An aspartate in a loop, just past a pair of prolines, is the most distinctive residue of this site on PhnB, a protein from Rhodobacterales. Nearby lie a second proline-rich loop and strands bearing aromatic residues and methionines. The binder is a nanobody, numbered sequentially along its chain.

Target sequence: MSFTPYIFFDGNCSDAIDFYAEVFGADNVMKMPYSEAPPDVGLPPSESRFMHAQINVGDTVLMCSDNPEGAPSMPQSGFAVAHETKTVEDAKEKFAKLLDGGEVTMPFEPTFFSTGFGMLKDKFGTHWMIMVAEAPAQD

Starting nanobody: QVQLQESGGGLVQAGGSLRLSCAVSGITSIILILYWYRQAPGKQRELVAIIYLQGYTKYADSAKGRFTISRDNTKNTVYLQMDNLKPEDTAVYYCNALTPSGNYWGQGTQVTVSS

Modelled complex:
Amino acid sequence: MSFTPYIFFDGNCSDAIDFYAEVFGADNVMKMPYSEAPPDVGLPPSESRFMHAQINVGDTVLMCSDNPEGAPSMPQSGFAVAHETKTVEDAKEKFAKLLDGGEVTMPFEPTFFSTGFGMLKDKFGTHWMIMVAEAPAQD
Amino acid sequence: QVQLQESGGGLVQAGGSLRLSCAVSGITSIILILYWYRQAPGKQRELVAIIYLQGYTKYADSAKGRFTISRDNTKNTVYLQMDNLKPEDTAVYYCNALTPSGNYWGQGTQVTVSS
Repeated sequence: MSFTPYIFFDGNCSDAIDFYAEVFGADNVMKMPYSEAPPDVGLPPSESRFMHAQINVGDTVLMCSDNPEGAPSMPQSGFAVAHETKTVEDAKEKFAKLLDGGEVTMPFEPTFFSTGFGMLKDKFGTHWMIMVAEAPAQD
Repeated sequence: QVQLQESGGGLVQAGGSLRLSCAVSGITSIILILYWYRQAPGKQRELVAIIYLQGYTKYADSAKGRFTISRDNTKNTVYLQMDNLKPEDTAVYYCNALTPSGNYWGQGTQVTVSS
């Protein structure tokens, strides 16, 4: 059983998913533009907006889409995507890559519960928590 | 296996109402877009209403103001409420579900509006 994030963007879903594919080393990337959907009533199809996109990273998936043209835009708020790594080195690398064009919201440092933990908002408006999986027995 | 089953069609007098249902089963992925189409005898199939994953809806001009598409996530069902029906609305109505893995059609339900 797993939980899968589904993130709504307002026109930059394709750029965001490519960015995440590079950061996390995705096994594959899938994108479905609105231009491939059956004809929309009263609106032209869009090749720049995506009705679905996803990446697969190992056994996990991250999904996104753009709101359809004409729909109200709602900025992302009230959540973060948490990503665990096995090593501090991997966490530092992913934190630095995600931070490109973004901002730190909590510096990446050791804490009482993890050998490395940090939080950021990336350039697409997505909040992340990057954390090293802490083994209780110093694994 | 994915199956879409429409129901709720029938014969109704002009000015009346019907509520169509489309029960969706066998889907193991997210449904991105749900549609209602219709096809009158001798005419091409035409789009009637759309509901997107985010809940945003759109309607053909012929349906706007009279028809309402909605979905019930607890029953995995999409609805088309049709009010103030006209003889021109007589057609077979089809639902359609678009998913990342495919685009699936129901078998249709007949709506006949008598004058």

Every structure here is computed, and every effect on binding is a judgement drawn from a modelled interface, with nothing measured. At the start, the target's Asp40 takes a hydrogen bond from the binder's Tyr52 and a salt bridge from its Lys58. Each variant is built on the best design so far, called the reference, and compared with it.

In terms of binding, leucine in place of Tyr56 presumably makes the nanobody far inferior to the reference. This CDR2 tyrosine lies against the target's Pro68, Gly70, Ala71 and Pro72, and the variant cannot be placed reliably. A flat ring probably suits prolines and exposed backbone better than a branched side chain does.

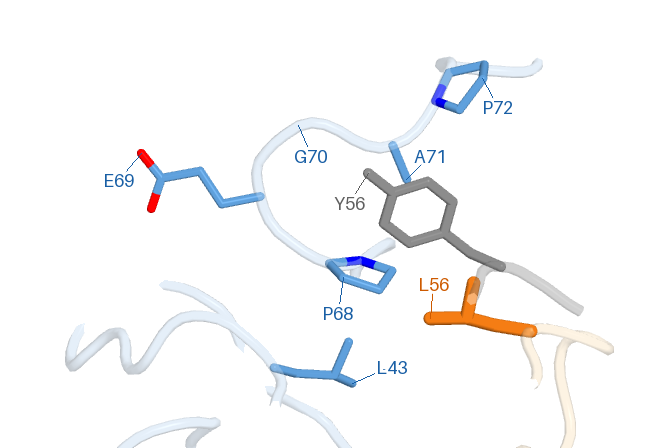
Leucine in place of Tyr56 beside the target's Pro68 to Pro72, with the old side chain gray, the new one orange and target residues blue. In every panel, a dashed line is a polar contact in that particular model; the discussion ignores those that don't recur across predictions.

For predicted binding, aspartate in place of Tyr35 is detrimental. The CDR1 tyrosine rests on the target's Pro38, and without it the complex becomes uncertain. A short, charged group is likely a poor cover for a proline ring.

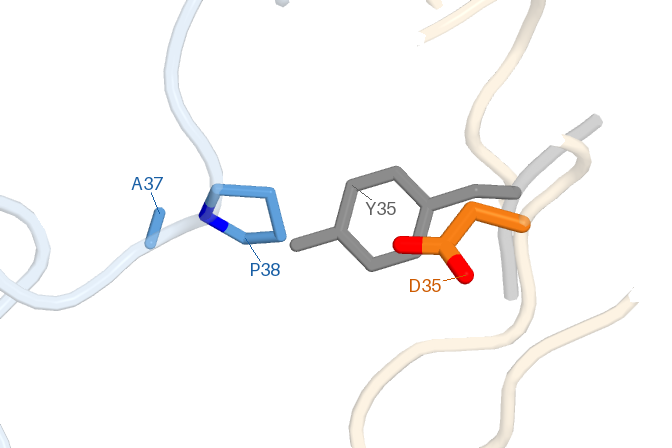
Aspartate in place of Tyr35, near the target's Ala37 and Pro38.

The variant with threonine in place of Ile33 shows poorer predicted binding. This CDR1 isoleucine only grazes the target's Ala37 and Met51, so contacts hardly explain why the pose becomes doubtful. Its hydrophobic bulk may help shape the loop.

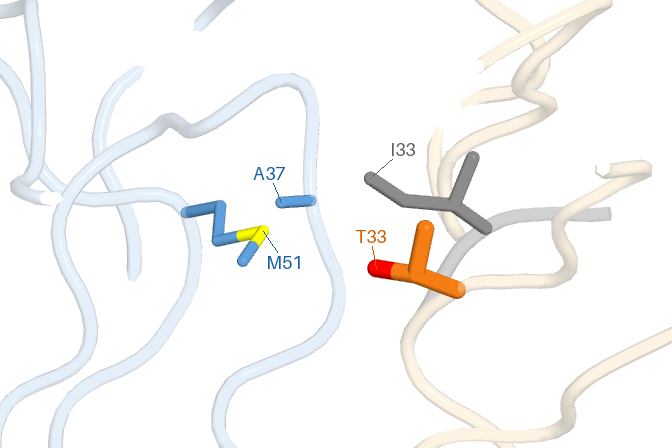
Threonine in place of Ile33, near the target's Ala37 and Met51.

With proline in place of Leu98, expected affinity is sharply reduced. The CDR3 leucine nestles against the target's Ala37, Pro38 and Met51, while the variant finds no dependable pose. Proline has less reach and constrains the backbone, and either could matter.

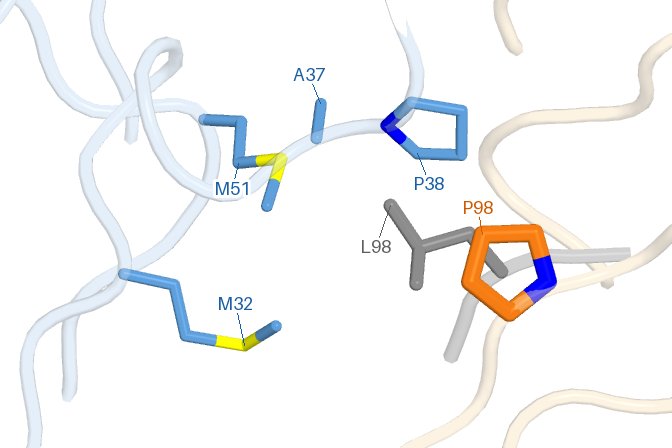
Proline in place of Leu98, overlaid on the earlier pose, with the target's Met32, Ala37, Pro38 and Met51.

Methionine in place of Ile50, valine in place of Tyr52 and histidine in place of Tyr56 together draw a computed verdict of detrimental. In the reference, Ile50 and Tyr52 meet the target's Asp40, Tyr52 also touches its Tyr34 and Pro68, and Tyr56 covers the Pro68 loop. No trustworthy complex emerges. Valine cannot keep the hydrogen bond to Asp40, but the blame cannot be assigned to one edit.

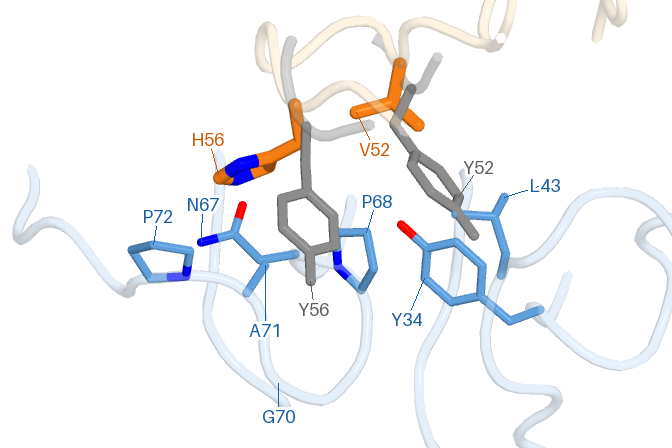
Histidine in place of Tyr56 and valine in place of Tyr52, with the target's Tyr34 and Pro68 loop.

In the modelled complex, valine in place of Pro100 is an affinity-enhancing edit. Both residues sit against the target's His52 from CDR3, and the new contacts appear in CDR1: the binder's Ile30 reaches the target's Met63, and its Leu32 reaches the target's Met51. A less constrained CDR3 may let the nanobody settle closer to the strands. This variant becomes the reference.

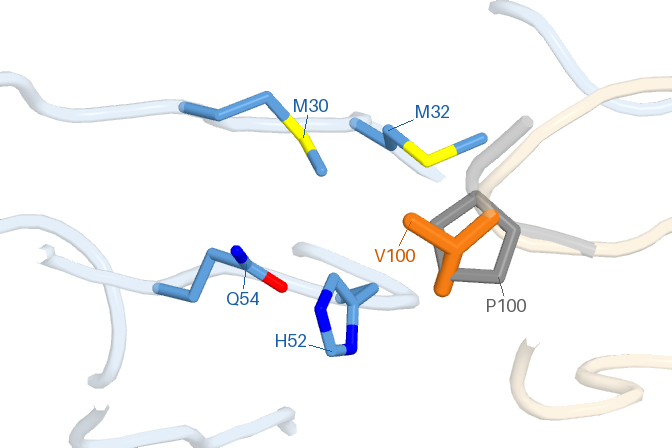
Valine in place of Pro100, with the target's Met30, Met32, His52 and Gln54.

Arginine in place of Ile33 presumably leaves the nanobody a far weaker binder than the reference. The isoleucine now leans on the target's Tyr34, and with arginine the docking is unresolved. As threonine also fares poorly, this position seems to prefer a nonpolar side chain.

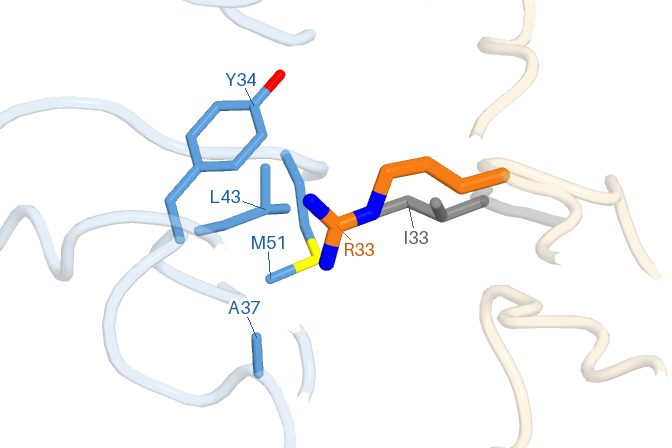
Arginine in place of Ile33, with the target's Tyr34, Ala37, Leu43 and Met51.

For predicted binding, the combination of methionine in place of Gln54, alanine in place of Lys58 and aspartate in place of Thr99 is strongly detrimental. Gln54 touches the target's Phe8 and hydrogen-bonds to its Asp66 backbone, while Lys58 pairs with Asp40 and bonds to the Glu69 backbone. Thr99 merely brushes the target's Met32. Losing those polar links could explain the unreliable pose, though no edit is isolated.

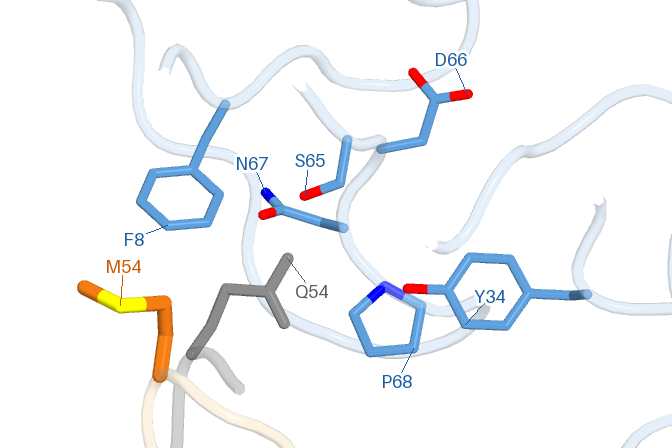
Methionine in place of Gln54, overlaid on the earlier pose, with the target's Phe8, Tyr34 and Ser65 to Pro68.

The variant with phenylalanine in place of Asn96 shows better predicted binding. The asparagine, at the base of CDR3, scarcely reaches the target's Pro38, whereas the ring lies against it. The gain probably comes from burying more of that proline, and Phe96 joins the reference.

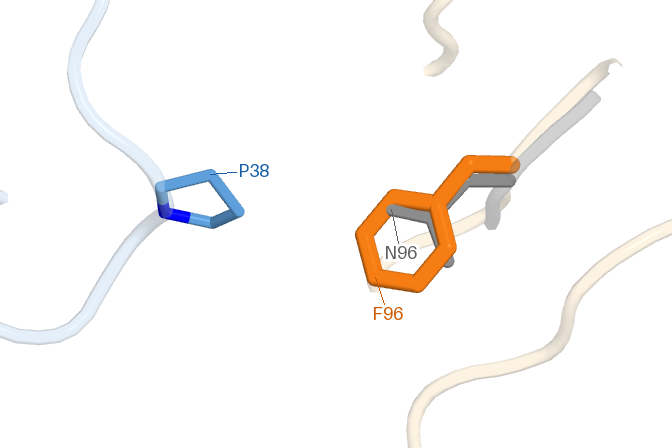
Phenylalanine in place of Asn96, beside the target's Pro38.

Expected affinity with tyrosine in place of Leu32 is greatly reduced. The CDR1 leucine fits among the target's Met32, Met51 and His52, but the tyrosine holds no lasting contact and the nanobody shifts. Despite new contacts elsewhere, the binder's Ile30 leaves the target's Tyr6 and Met63, and its Tyr35 slides from Pro38 to Ala37. The ring seems too bulky here.

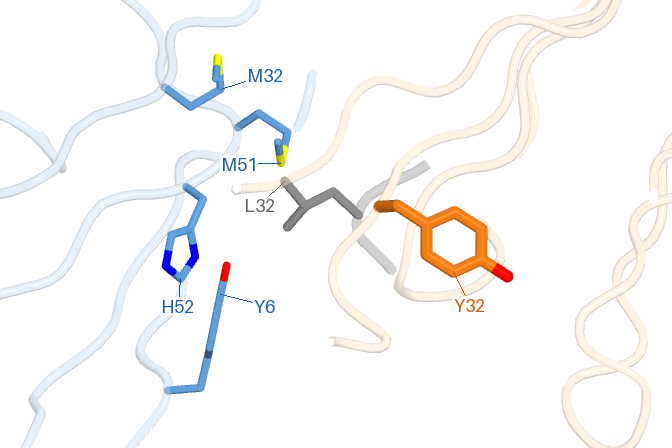
Tyrosine in place of Leu32, with the target's Tyr6, Met32, Met51 and His52.

For aspartate in place of Tyr35, alanine in place of Tyr56 and arginine in place of Leu98, the computed verdict is strongly detrimental. The original residues cover the target's Pro38, its Pro68 loop, and its Ala37 and Met51, respectively, and no credible pose survives. Each position has already suffered from an edit made alone, so several losses may add up.

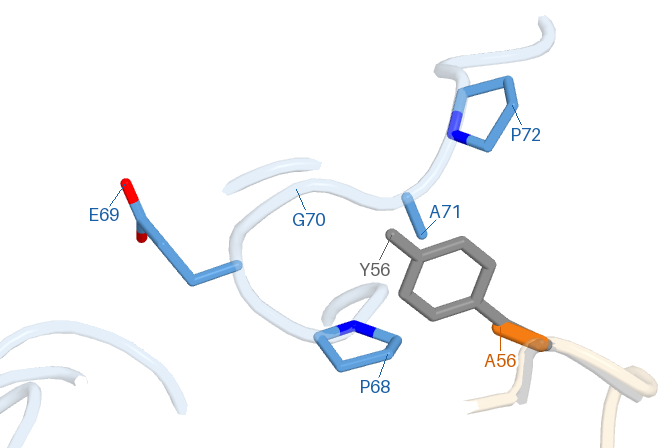
Alanine in place of Tyr56, overlaid on the earlier pose, beside the target's Pro68 to Pro72.

In the modelled complex, glutamate in place of Leu34, glutamine in place of Leu53 and phenylalanine in place of Tyr56 jointly enhance affinity. The binder's position 34 has no consistent contact before or after. Gln53 keeps the leucine's contacts with the target's Tyr6 and Phe8 and adds a hydrogen bond to Tyr6. Phe56 still covers the Pro68 loop but gives up a hydrogen bond to the Gly70 backbone. The new bond is a plausible, unproven source of the gain, and all three edits enter the reference.

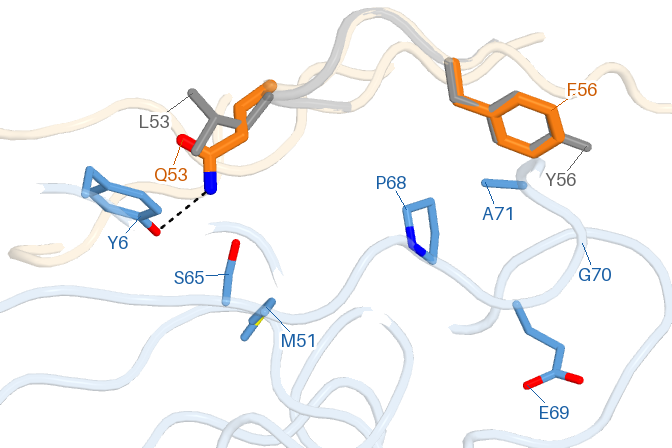
Phenylalanine in place of Tyr56 and glutamine in place of Leu53, with the target's Tyr6, Met51, Ser65 and Pro68 to Ala71.

Histidine in place of Ile50, isoleucine in place of Phe56 and histidine in place of Val100 presumably make the nanobody bind far less well than the reference. The replaced residues touch the target's Asp40, Pro68 loop and His52, respectively, and the new complex is poorly defined. Losing the ring at 56 is one suspect among the three edits.

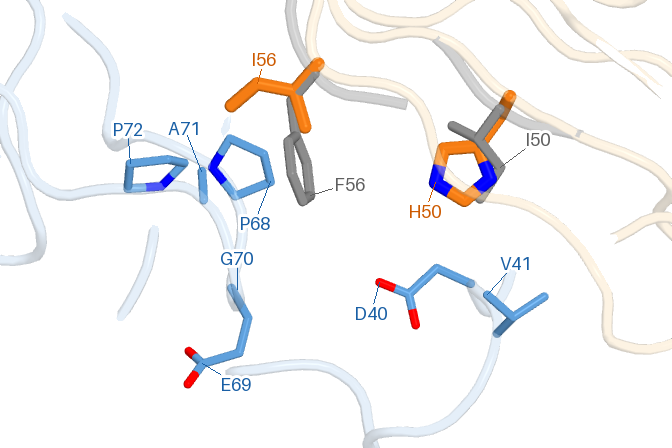
Isoleucine in place of Phe56 and histidine in place of Ile50, overlaid on the earlier pose, with the target's Asp40, Val41 and Pro68 loop.

For predicted binding, asparagine in place of Tyr35 is very detrimental. It leaves the target's Pro38 and only skims Val41. The binder's Tyr37 picks up Asp40 and Val41, but its Ile50 and Tyr52 lose their links to Asp40, and its Ile33 leaves the target's Tyr34. Neutral asparagine fares poorly like aspartate, which points to the missing ring more than to charge.

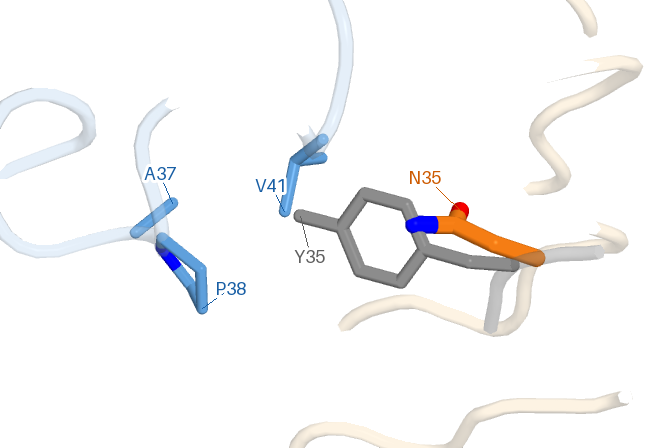
Asparagine in place of Tyr35, with the target's Ala37, Pro38 and Val41.

The variant with tyrosine in place of Phe56 shows essentially unchanged predicted binding, and the reference keeps phenylalanine. Tyrosine covers the same target loop and restores the hydrogen bond to the Gly70 backbone, so the ring appears to matter more than the hydroxyl. The earlier joint gain therefore probably comes from the binder's Gln53, Glu34 or both.

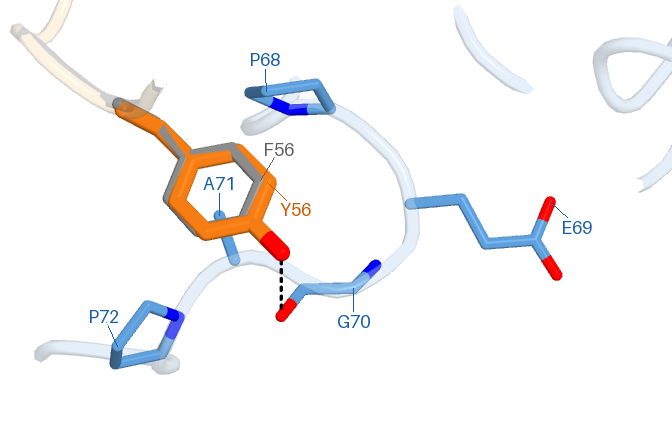
Tyrosine in place of Phe56, beside the target's Pro68 to Pro72.

With phenylalanine in place of Leu32, expected affinity falls steeply. The leucine's seat among the target's Met32, Met51 and His52 gives way to an uncertain pose. Since tyrosine is also disfavored, the likely problem is the size and rigidity of a ring.

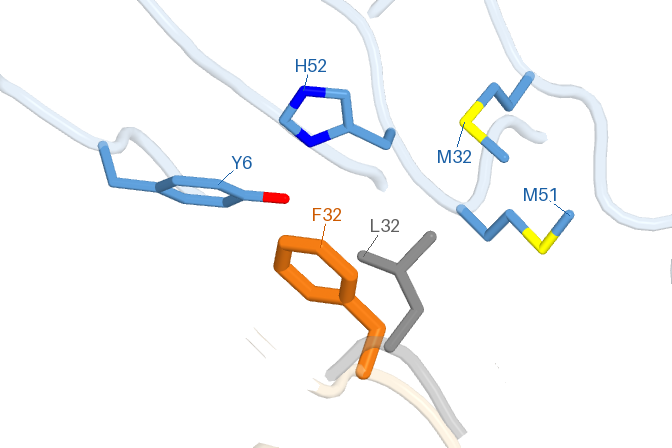
Phenylalanine in place of Leu32, overlaid on the earlier pose, with the target's Tyr6, Met32, Met51 and His52.

Glutamate in place of Gln54, leucine in place of Phe56 and isoleucine in place of Tyr59 receive a computed verdict of severely detrimental. Gln54 hydrogen-bonds to the target's Ser65 and Asp66 backbone, Phe56 covers the Pro68 loop, and Tyr59 hardly meets Val41. The variant has no convincing placement. Glutamate cannot donate to a backbone carbonyl, but leucine at 56, already costly alone, could suffice to explain the result.

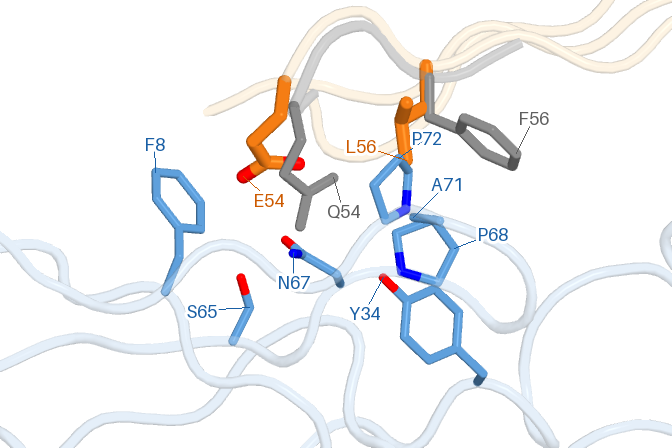
Leucine in place of Phe56 and glutamate in place of Gln54, overlaid on the earlier pose, with the target's Phe8, Tyr34, Ser65 and Pro68 loop.

In the modelled complex, tryptophan in place of Gln53 is a strongly affinity-reducing edit. Glutamine fits against the target's Tyr6 and Phe8 and bonds to Tyr6, while tryptophan leaves the pose undetermined. Leucine and glutamine are both accommodated, so the double ring is probably too large.

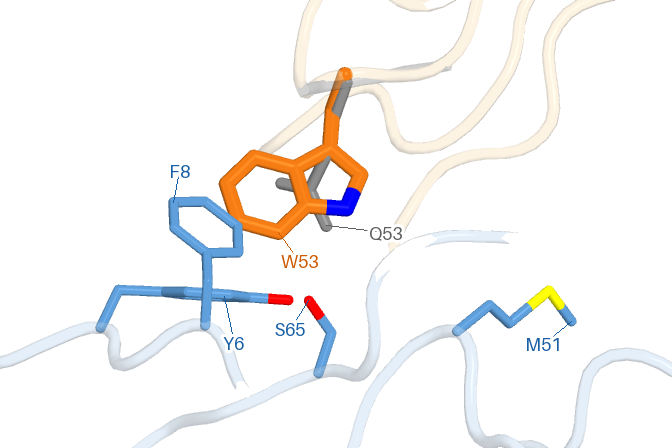
Tryptophan in place of Gln53, overlaid on the earlier pose, with the target's Tyr6, Phe8, Met51 and Ser65.

The best design overall carries Glu34, Gln53, Phe56, Phe96 and Val100. It is predicted to bind far better than the starting nanobody, although its modelled interface is only moderately certain.

Final nanobody: QVQLQESGGGLVQAGGSLRLSCAVSGITSIILIEYWYRQAPGKQRELVAIIYQQGFTKYADSAKGRFTISRDNTKNTVYLQMDNLKPEDTAVYYCFALTVSGNYWGQGTQVTVSS

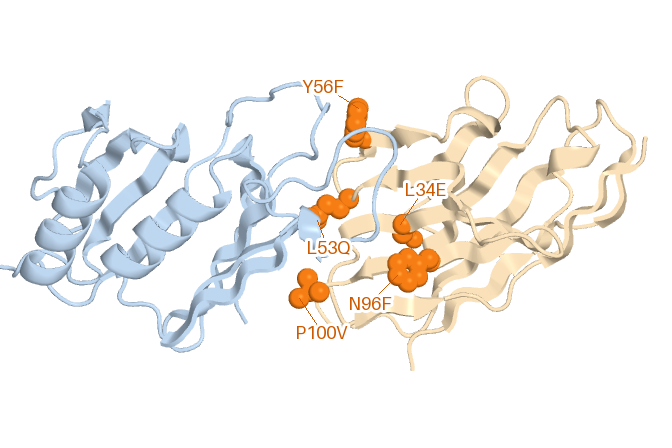
The whole final complex, with the target pale blue, the binder pale orange and the side chains that differ from the start as orange spheres.

Against this target, the predictions favor aromatic rings over the prolines: binder Tyr35 and Phe96 at the target's Pro38, and phenylalanine or tyrosine at 56 along its Pro68 loop. They favor aliphatic side chains at binder positions 32, 33, 98 and 100, around the target's Met32, Tyr34, Met51 and His52. The best model also keeps binder Tyr52 and Lys58 on the target's Asp40, and glutamines at 53 and 54 bonded to its Tyr6, Ser65 and Asp66, though none is tested alone for that role. The predictions argue against bulky rings at binder positions 32 and 53, polar replacements at 33, small polar residues at 35, proline at 98 or 100, and giving up the ring at 56.